# Editing a nanobody against a Sphingomonas Csu type fimbrial protein

The target, a Csu type fimbrial protein from Sphingomonas: MGVPNTSPWSLRVAVLTAMVGAATIAAPASAQTKTSTLDVGATVTKNCTVSASAIAFGGIDTTSTAARDGTGGISVTCTFGAGWSAAADKGQGADATVATRQMAGPNGDVLNYGLYKDDAHTVAWGDGTGETEEIADTGNGLAQPKPIYASIMPNQQTAHAGSYADQVTVTLTY

The starting binder, a 113-residue nanobody: DVQLQASGGGSVQAGGSLRLSCVASQNLGDSWSTGWYRQVPGSQRERVALIIDDHTKYAGSVEGRFTISRDNAKNSIYLQMNNLKPEDSAVYYCRALNGSAYWGQGTQVTVSS

Backbone model:
Amino acid sequence: MGVPNTSPWSLRVAVLTAMVGAATIAAPASAQTKTSTLDVGATVTKNCTVSASAIAFGGIDTTSTAARDGTGGISVTCTFGAGWSAAADKGQGADATVATRQMAGPNGDVLNYGLYKDDAHTVAWGDGTGETEEIADTGNGLAQPKPIYASIMPNQQTAHAGSYADQVTVTLTY
Amino acid sequence: DVQLQASGGGSVQAGGSLRLSCVASQNLGDSWSTGWYRQVPGSQRERVALIIDDHTKYAGSVEGRFTISRDNAKNSIYLQMNNLKPEDSAVYYCRALNGSAYWGQGTQVTVSS
């Protein structure tokens, strides 16, 4: 609904008289305005990144009957509201599985180890095959650190002294 | 805690169809990793289908025959299983994962030759 235009009109002249009189004073006319709209738009695209920190078990004693634990992590940054999933493959060991991975050492020796989502080592981190489970969450626009727990299984007395290593590929789906 | 109720299993002849349903106790939203798994006695549980947002993934043995879908208005996840084979006989479980994982109880699918 439009508002009618008003115009300023009036000047008052006051004459001093003893008579009672009321004078109305008109306000100045209001300014007029004109408006238009400008459409402005943008598109936010879904994007994610992942990084991983190394897991180093340090020196281990294979004559011990105890498992040896290690920790590391991944950090996932996804657009707010984006669902994401991080899967881990079996690594590079020739006889590795996602449930039992292998670090390679000298003379063809291996050390078996596991990766887990929890400190108690009850949920194996993998690709969703077997009893393994991926790591998944919803992006919040910021880095989301996810700890990774690792364990070298006990009773691997035939491993020779030396350096052992593996590489696990992390695949982020978003 | 999220609770999941799977249903829709049953017996069917080879070549037949079944539709599994999984109802969640709350709205999960599209960003949750939701899917179907199956297990034959004596074997490991295997992933059959997965949906996150608009991404779907299928096991190679079911691709082209099974379709996963989501209906957030009903808090439900579905698995349409067509052209069923005896090899598809298993207990089917639904799972929802976002930070934590939640599993439904199984529903038996039996495909007769």

The site spans target strands around Gly83–Ser85, Ala136–Thr138 and Thr173, plus loops carrying Lys46 and the acidic Asp127, Glu133 and Glu134. The nanobody meets it with its binding loops (CDR1, CDR2 and CDR3) and some framework residues. Numbering is sequential along each chain, not an antibody scheme.

Every structure and binding effect here is predicted rather than measured.

## Step 1: p.Ser31Thr + p.Ser33Lys

In CDR1, Ser31 rests against target Thr138 and hydrogen bonds to it, while Ser33 grazes target Glu134 and Ala136. The predicted effect of editing both is strongly unfavorable for binding.

No reliable pose emerges. Crowding by either larger side chain is plausible, but their effects cannot be separated.

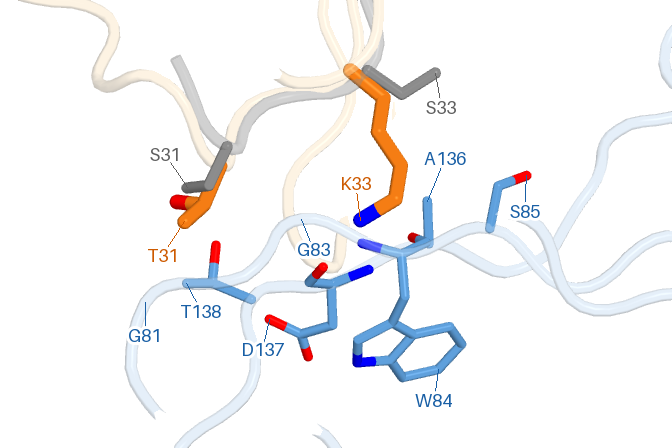
The p.Ser31Thr + p.Ser33Lys variant laid onto the earlier pose, with old side chains gray, new ones orange and target residues, including Ala136 and Thr138, blue. In every panel, a dashed line is a polar contact in that particular model; a bond that most other predictions lack is treated as absent in the text.

## Step 2: p.Leu97Trp

CDR3's Leu97 lies against target Glu133, Glu134 and Ala136. With tryptophan, the prediction is a large regression from the running best.

The binder has no convincing placement, perhaps because the double ring cannot fit where leucine sits.

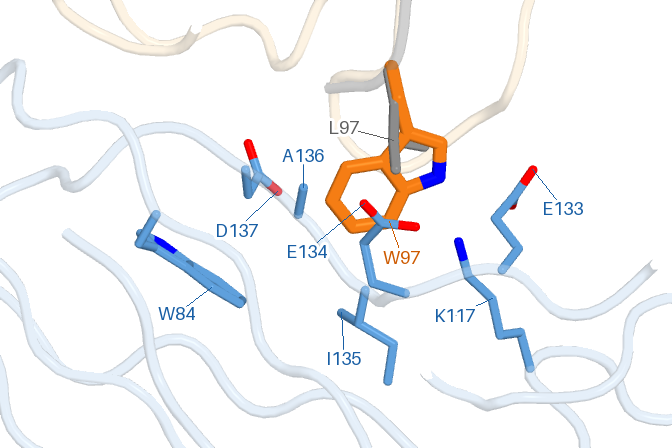
The p.Leu97Trp variant overlaid on the earlier pose, beside target Glu133, Glu134 and Ala136.

## Step 3: p.Ser33Phe

Binder Ser33, only brushing target Glu134 and Ala136, becomes aromatic. Computed binding is roughly flat versus the running best, so serine stays.

The ring reaches target Gly83, Trp84, Ser85 and Thr173, but the pose shifts. Losses elsewhere, including the salt bridge from binder Arg47 to target Glu134, may cancel the added packing.

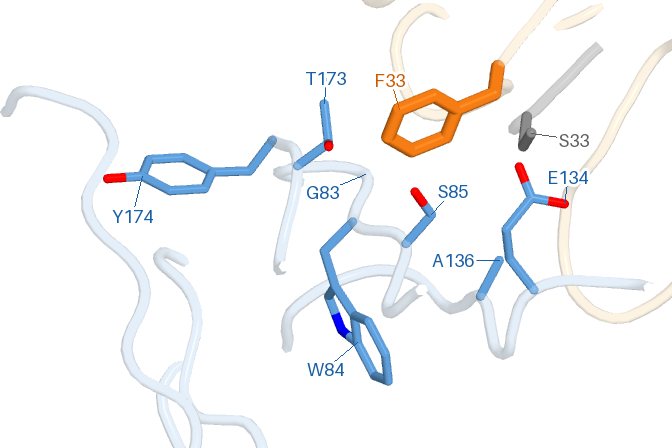
The p.Ser33Phe edit with target Gly83–Ser85, Glu134 and Thr173.

## Step 4: p.Ile52Leu

In CDR2, Ile52 touches target Gly83 and Trp84. Given leucine, predicted binding rises, and this becomes the running best.

Leu52 keeps those partners and adds target Ser85 and Thr173, although binder Asp53 loses its hydrogen bond to the target's Gly83 backbone. Moving the side chain's branch one carbon outward probably lets it cover the strand surface better.

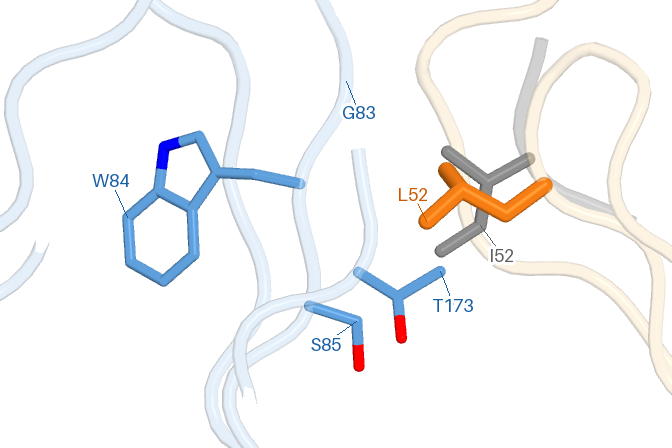
The p.Ile52Leu edit with target Gly83, Trp84, Ser85 and Thr173.

## Step 5: p.Asp53Asn

Next door, binder Asp53 forms a salt bridge with target Lys46. The modelled effect of its neutral counterpart is favorable for binding, and the edit is carried forward.

Asn53 gives up the bridge, settles against target Gly83 and hydrogen bonds to its backbone. An amide can donate a hydrogen bond where a charged carboxylate cannot, and is cheaper to bury, which may explain the gain.

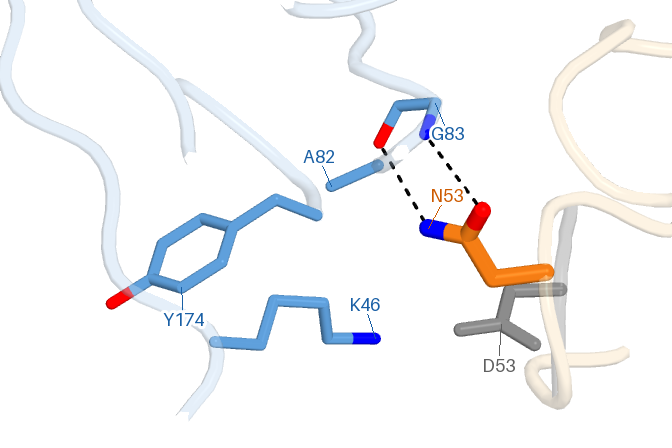
The p.Asp53Asn edit with target Lys46 and Gly83.

## Step 6: p.Gly99Ile

CDR3's Gly99 shares a backbone-to-backbone hydrogen bond with target Ala136. Isoleucine brings essentially no predicted change from the running best and is not kept.

That bond gives way to packing against target Asp137, while binder Arg45 gains a backbone hydrogen bond with target Gly130, among other additions. The trade appears to be about even.

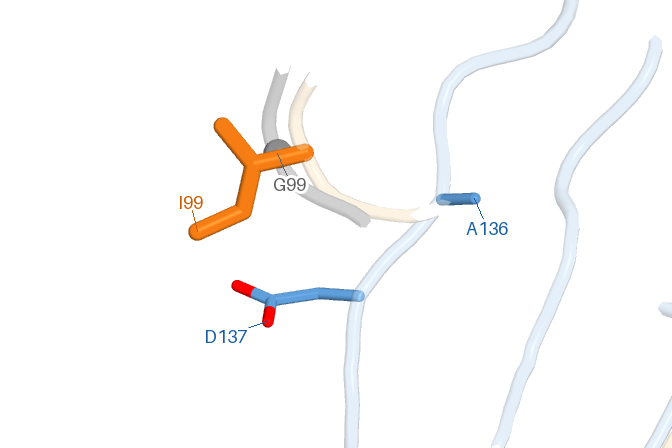
The p.Gly99Ile edit with target Ala136 and Asp137.

## Step 7: p.Leu52Phe

Binder Leu52 covers target Gly83–Ser85 and Thr173. With phenylalanine, computed binding is down versus the running best.

The ring touches the same residues, while binder Arg95 switches its salt bridge from target Glu134 to Glu133. A rigid ring may fit less comfortably, though the contacts do not settle the cause.

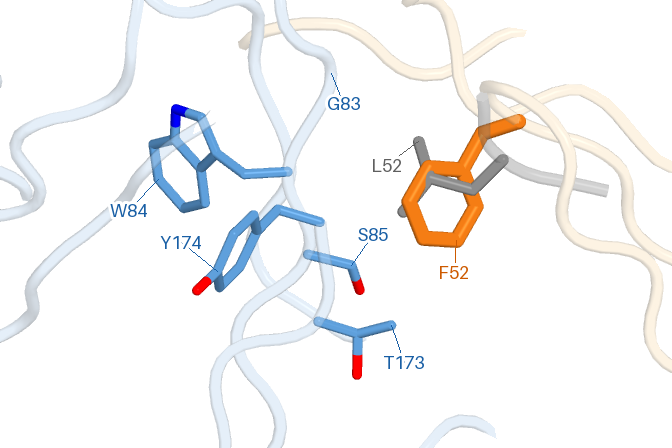
The p.Leu52Phe edit with target Gly83–Ser85, Thr173 and Tyr174.

## Step 8: p.Leu52Pro

The same leucine, on the patch around target Trp84, now becomes proline. Predicted binding drops sharply.

No trustworthy pose is found. Proline has less reach and constrains the backbone, so it may both remove packing and distort CDR2.

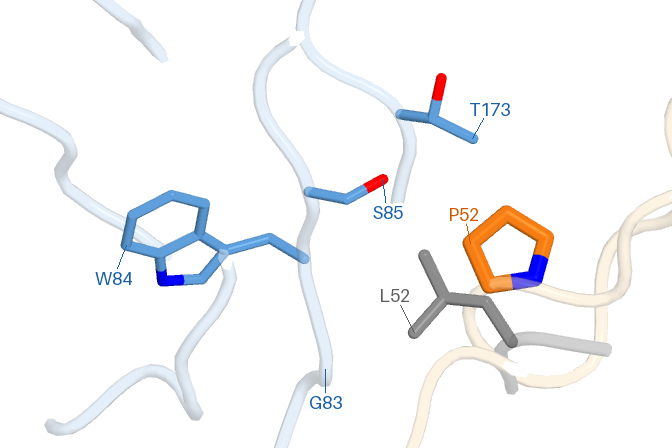
The p.Leu52Pro edit with target Gly83–Ser85 and Thr173.

## Step 9: p.Leu97Phe

In the running best, Leu97 contacts target Glu133 and Ala136. The computed effect of phenylalanine is strongly unfavorable for binding.

Phe97 meets target Glu134 and Ala136. Despite some gains elsewhere, binder Asn98 loses target Asp137 and Thr138, and binder His55 loses its hydrogen bond to target Tyr174. Together with the tryptophan result, this suggests aromatic bulk here disturbs the surrounding interface.

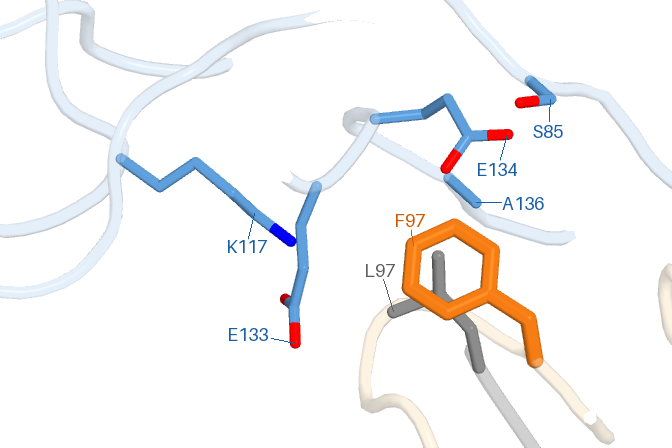
The p.Leu97Phe edit with target Glu133, Glu134 and Ala136.

## Step 10: p.Asn98Lys

CDR3's Asn98 leans on target Asp137 and hydrogen bonds to Thr138. Lysine gives a predicted regression from the running best.

The hydrogen bond survives, but the packing goes, and no salt bridge forms with target Asp137. Lysine may be too long to exploit the nearby charge.

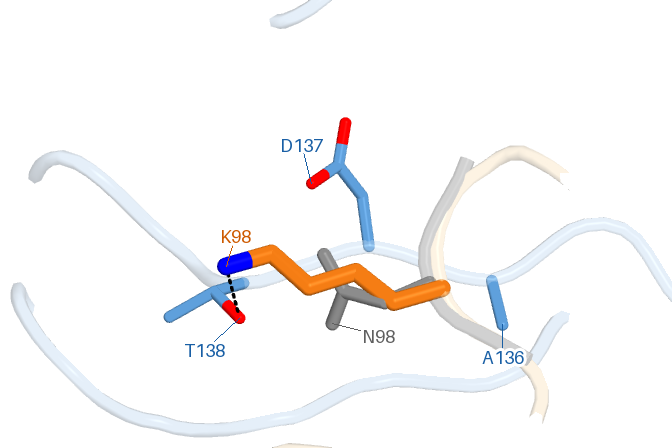
The p.Asn98Lys edit with target Ala136–Thr138.

## Step 11: p.Asn98Ser

Binder Asn98, still engaging target Asp137 and Thr138, is shortened instead. Modelled binding is down versus the running best.

Serine hydrogen bonds to both target residues but no longer packs against Asp137. Both replacements lose that packing, so it may matter more than extra hydrogen bonds.

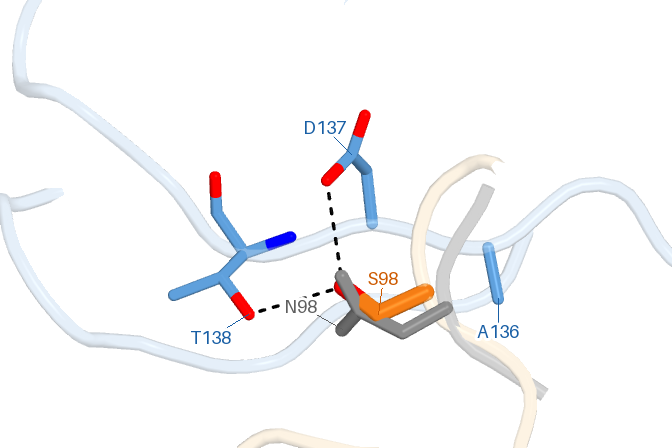
The p.Asn98Ser edit with target Ala136–Thr138.

## Step 12: p.Leu52Met

Methionine replaces binder Leu52 over target Gly83–Ser85 and Thr173. Predicted binding stays about level, and leucine is retained.

Met52 touches the same residues, suggesting that a flexible hydrophobic chain of similar size does the same job.

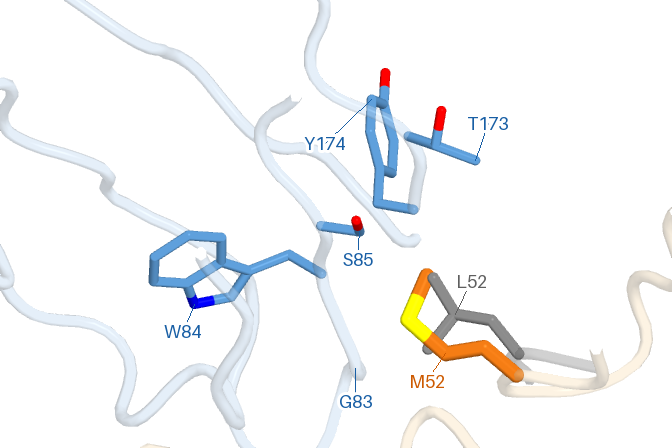
The p.Leu52Met edit with target Gly83–Ser85, Thr173 and Tyr174.

## Step 13: p.Asn53Ile

Binder Asn53 sits against target Gly83, hydrogen bonded to its backbone. The predicted effect of isoleucine is strongly unfavorable for binding.

There is no dependable pose to inspect. Isoleucine's side chain cannot make that bond, and its branching may crowd the target strand.

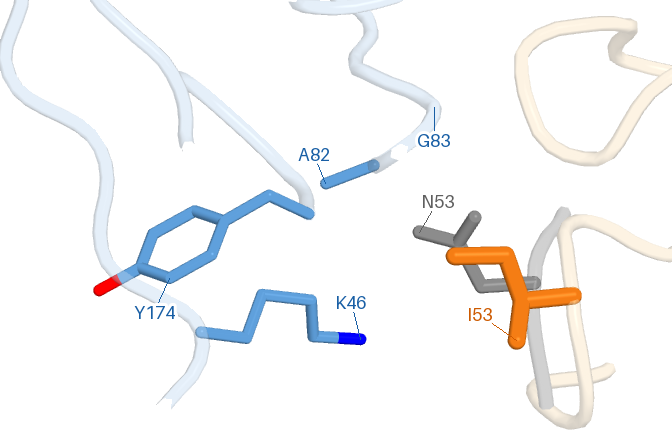
The p.Asn53Ile variant overlaid on the earlier pose, near target Lys46 and Gly83.

## Step 14: p.Leu50Val + p.Gly99Arg

CDR2's Leu50 only skims target Glu134, while binder Gly99 makes its backbone bond with target Ala136. The pair is a computed improvement on the running best, and both edits are kept.

Val50 has no persistent target contact. Arg99 exchanges the backbone bond for packing and a salt bridge with target Asp137. Elsewhere, binder Arg45 bonds to target Gly130 and binder Ala101 meets target Glu133. Those last gains also accompany the neutral p.Gly99Ile, making the salt bridge an attractive explanation, but neither edit here is tested alone.

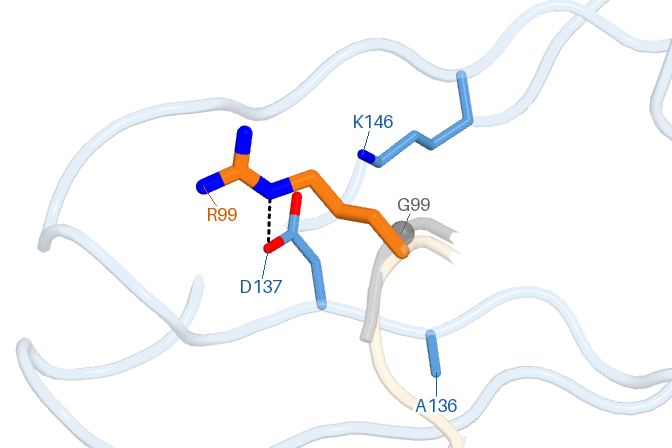
The p.Gly99Arg edit with target Ala136, Asp137 and Lys146.

## Step 15: p.Ser31Met

Binder Ser31 still touches and hydrogen bonds to target Thr138. Given methionine, predicted binding drops steeply.

The complex has no well-supported pose. Losing the hydroxyl and adding bulk could both contribute.

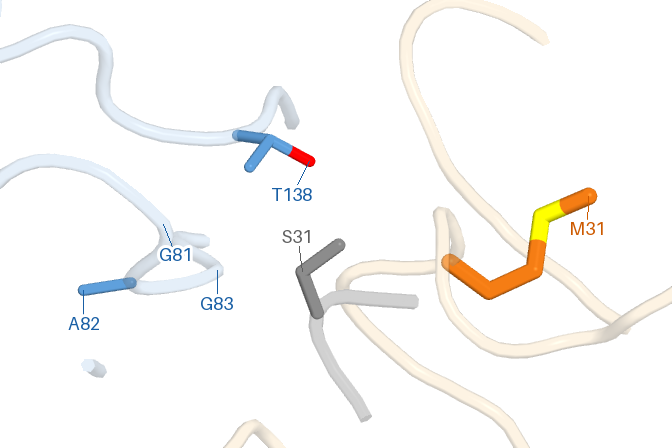
The p.Ser31Met variant overlaid on the earlier pose, near target Gly81–Gly83 and Thr138.

## The final design

The overall best carries p.Leu50Val + p.Ile52Leu + p.Asp53Asn + p.Gly99Arg. It has a confidently modelled interface and is predicted to bind far better than the start.

Its sequence: DVQLQASGGGSVQAGGSLRLSCVASQNLGDSWSTGWYRQVPGSQRERVAVILNDHTKYAGSVEGRFTISRDNAKNSIYLQMNNLKPEDSAVYYCRALNRSAYWGQGTQVTVSS

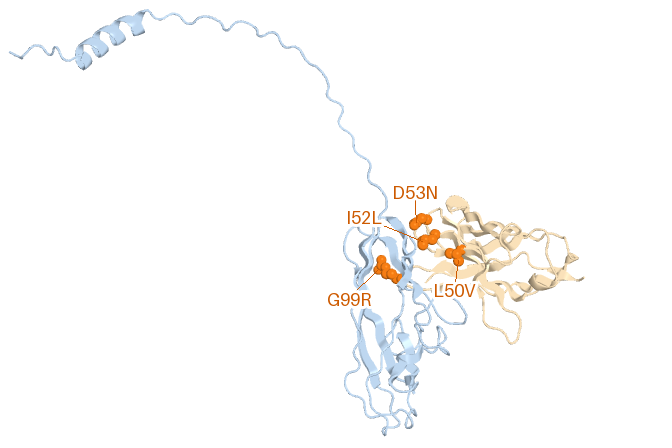
The final complex, with the target pale blue, the binder pale orange and side chains that differ from the start as orange spheres.

## What this target wants

On the target strand around Gly83 and Trp84, the predictions favor leucine or methionine at binder position 52, beside an asparagine at 53 that hydrogen bonds to the target backbone. Along target Glu133–Thr138, they favor a binder with small, polar Ser31, aliphatic Leu97 and an Asn98 that both packs and hydrogen bonds.

Binder arginines complement the acidic surface: Arg47 and Arg95, never edited, pair with target Glu134, and Arg99, favored together with Val50, pairs with target Asp137.

The predictions argue against aromatic rings at binder positions 52 and 97, proline at 52, methionine at 31, isoleucine at 53, and lysine or serine at 98. Overall, they favor a close match of shape and polarity over added bulk.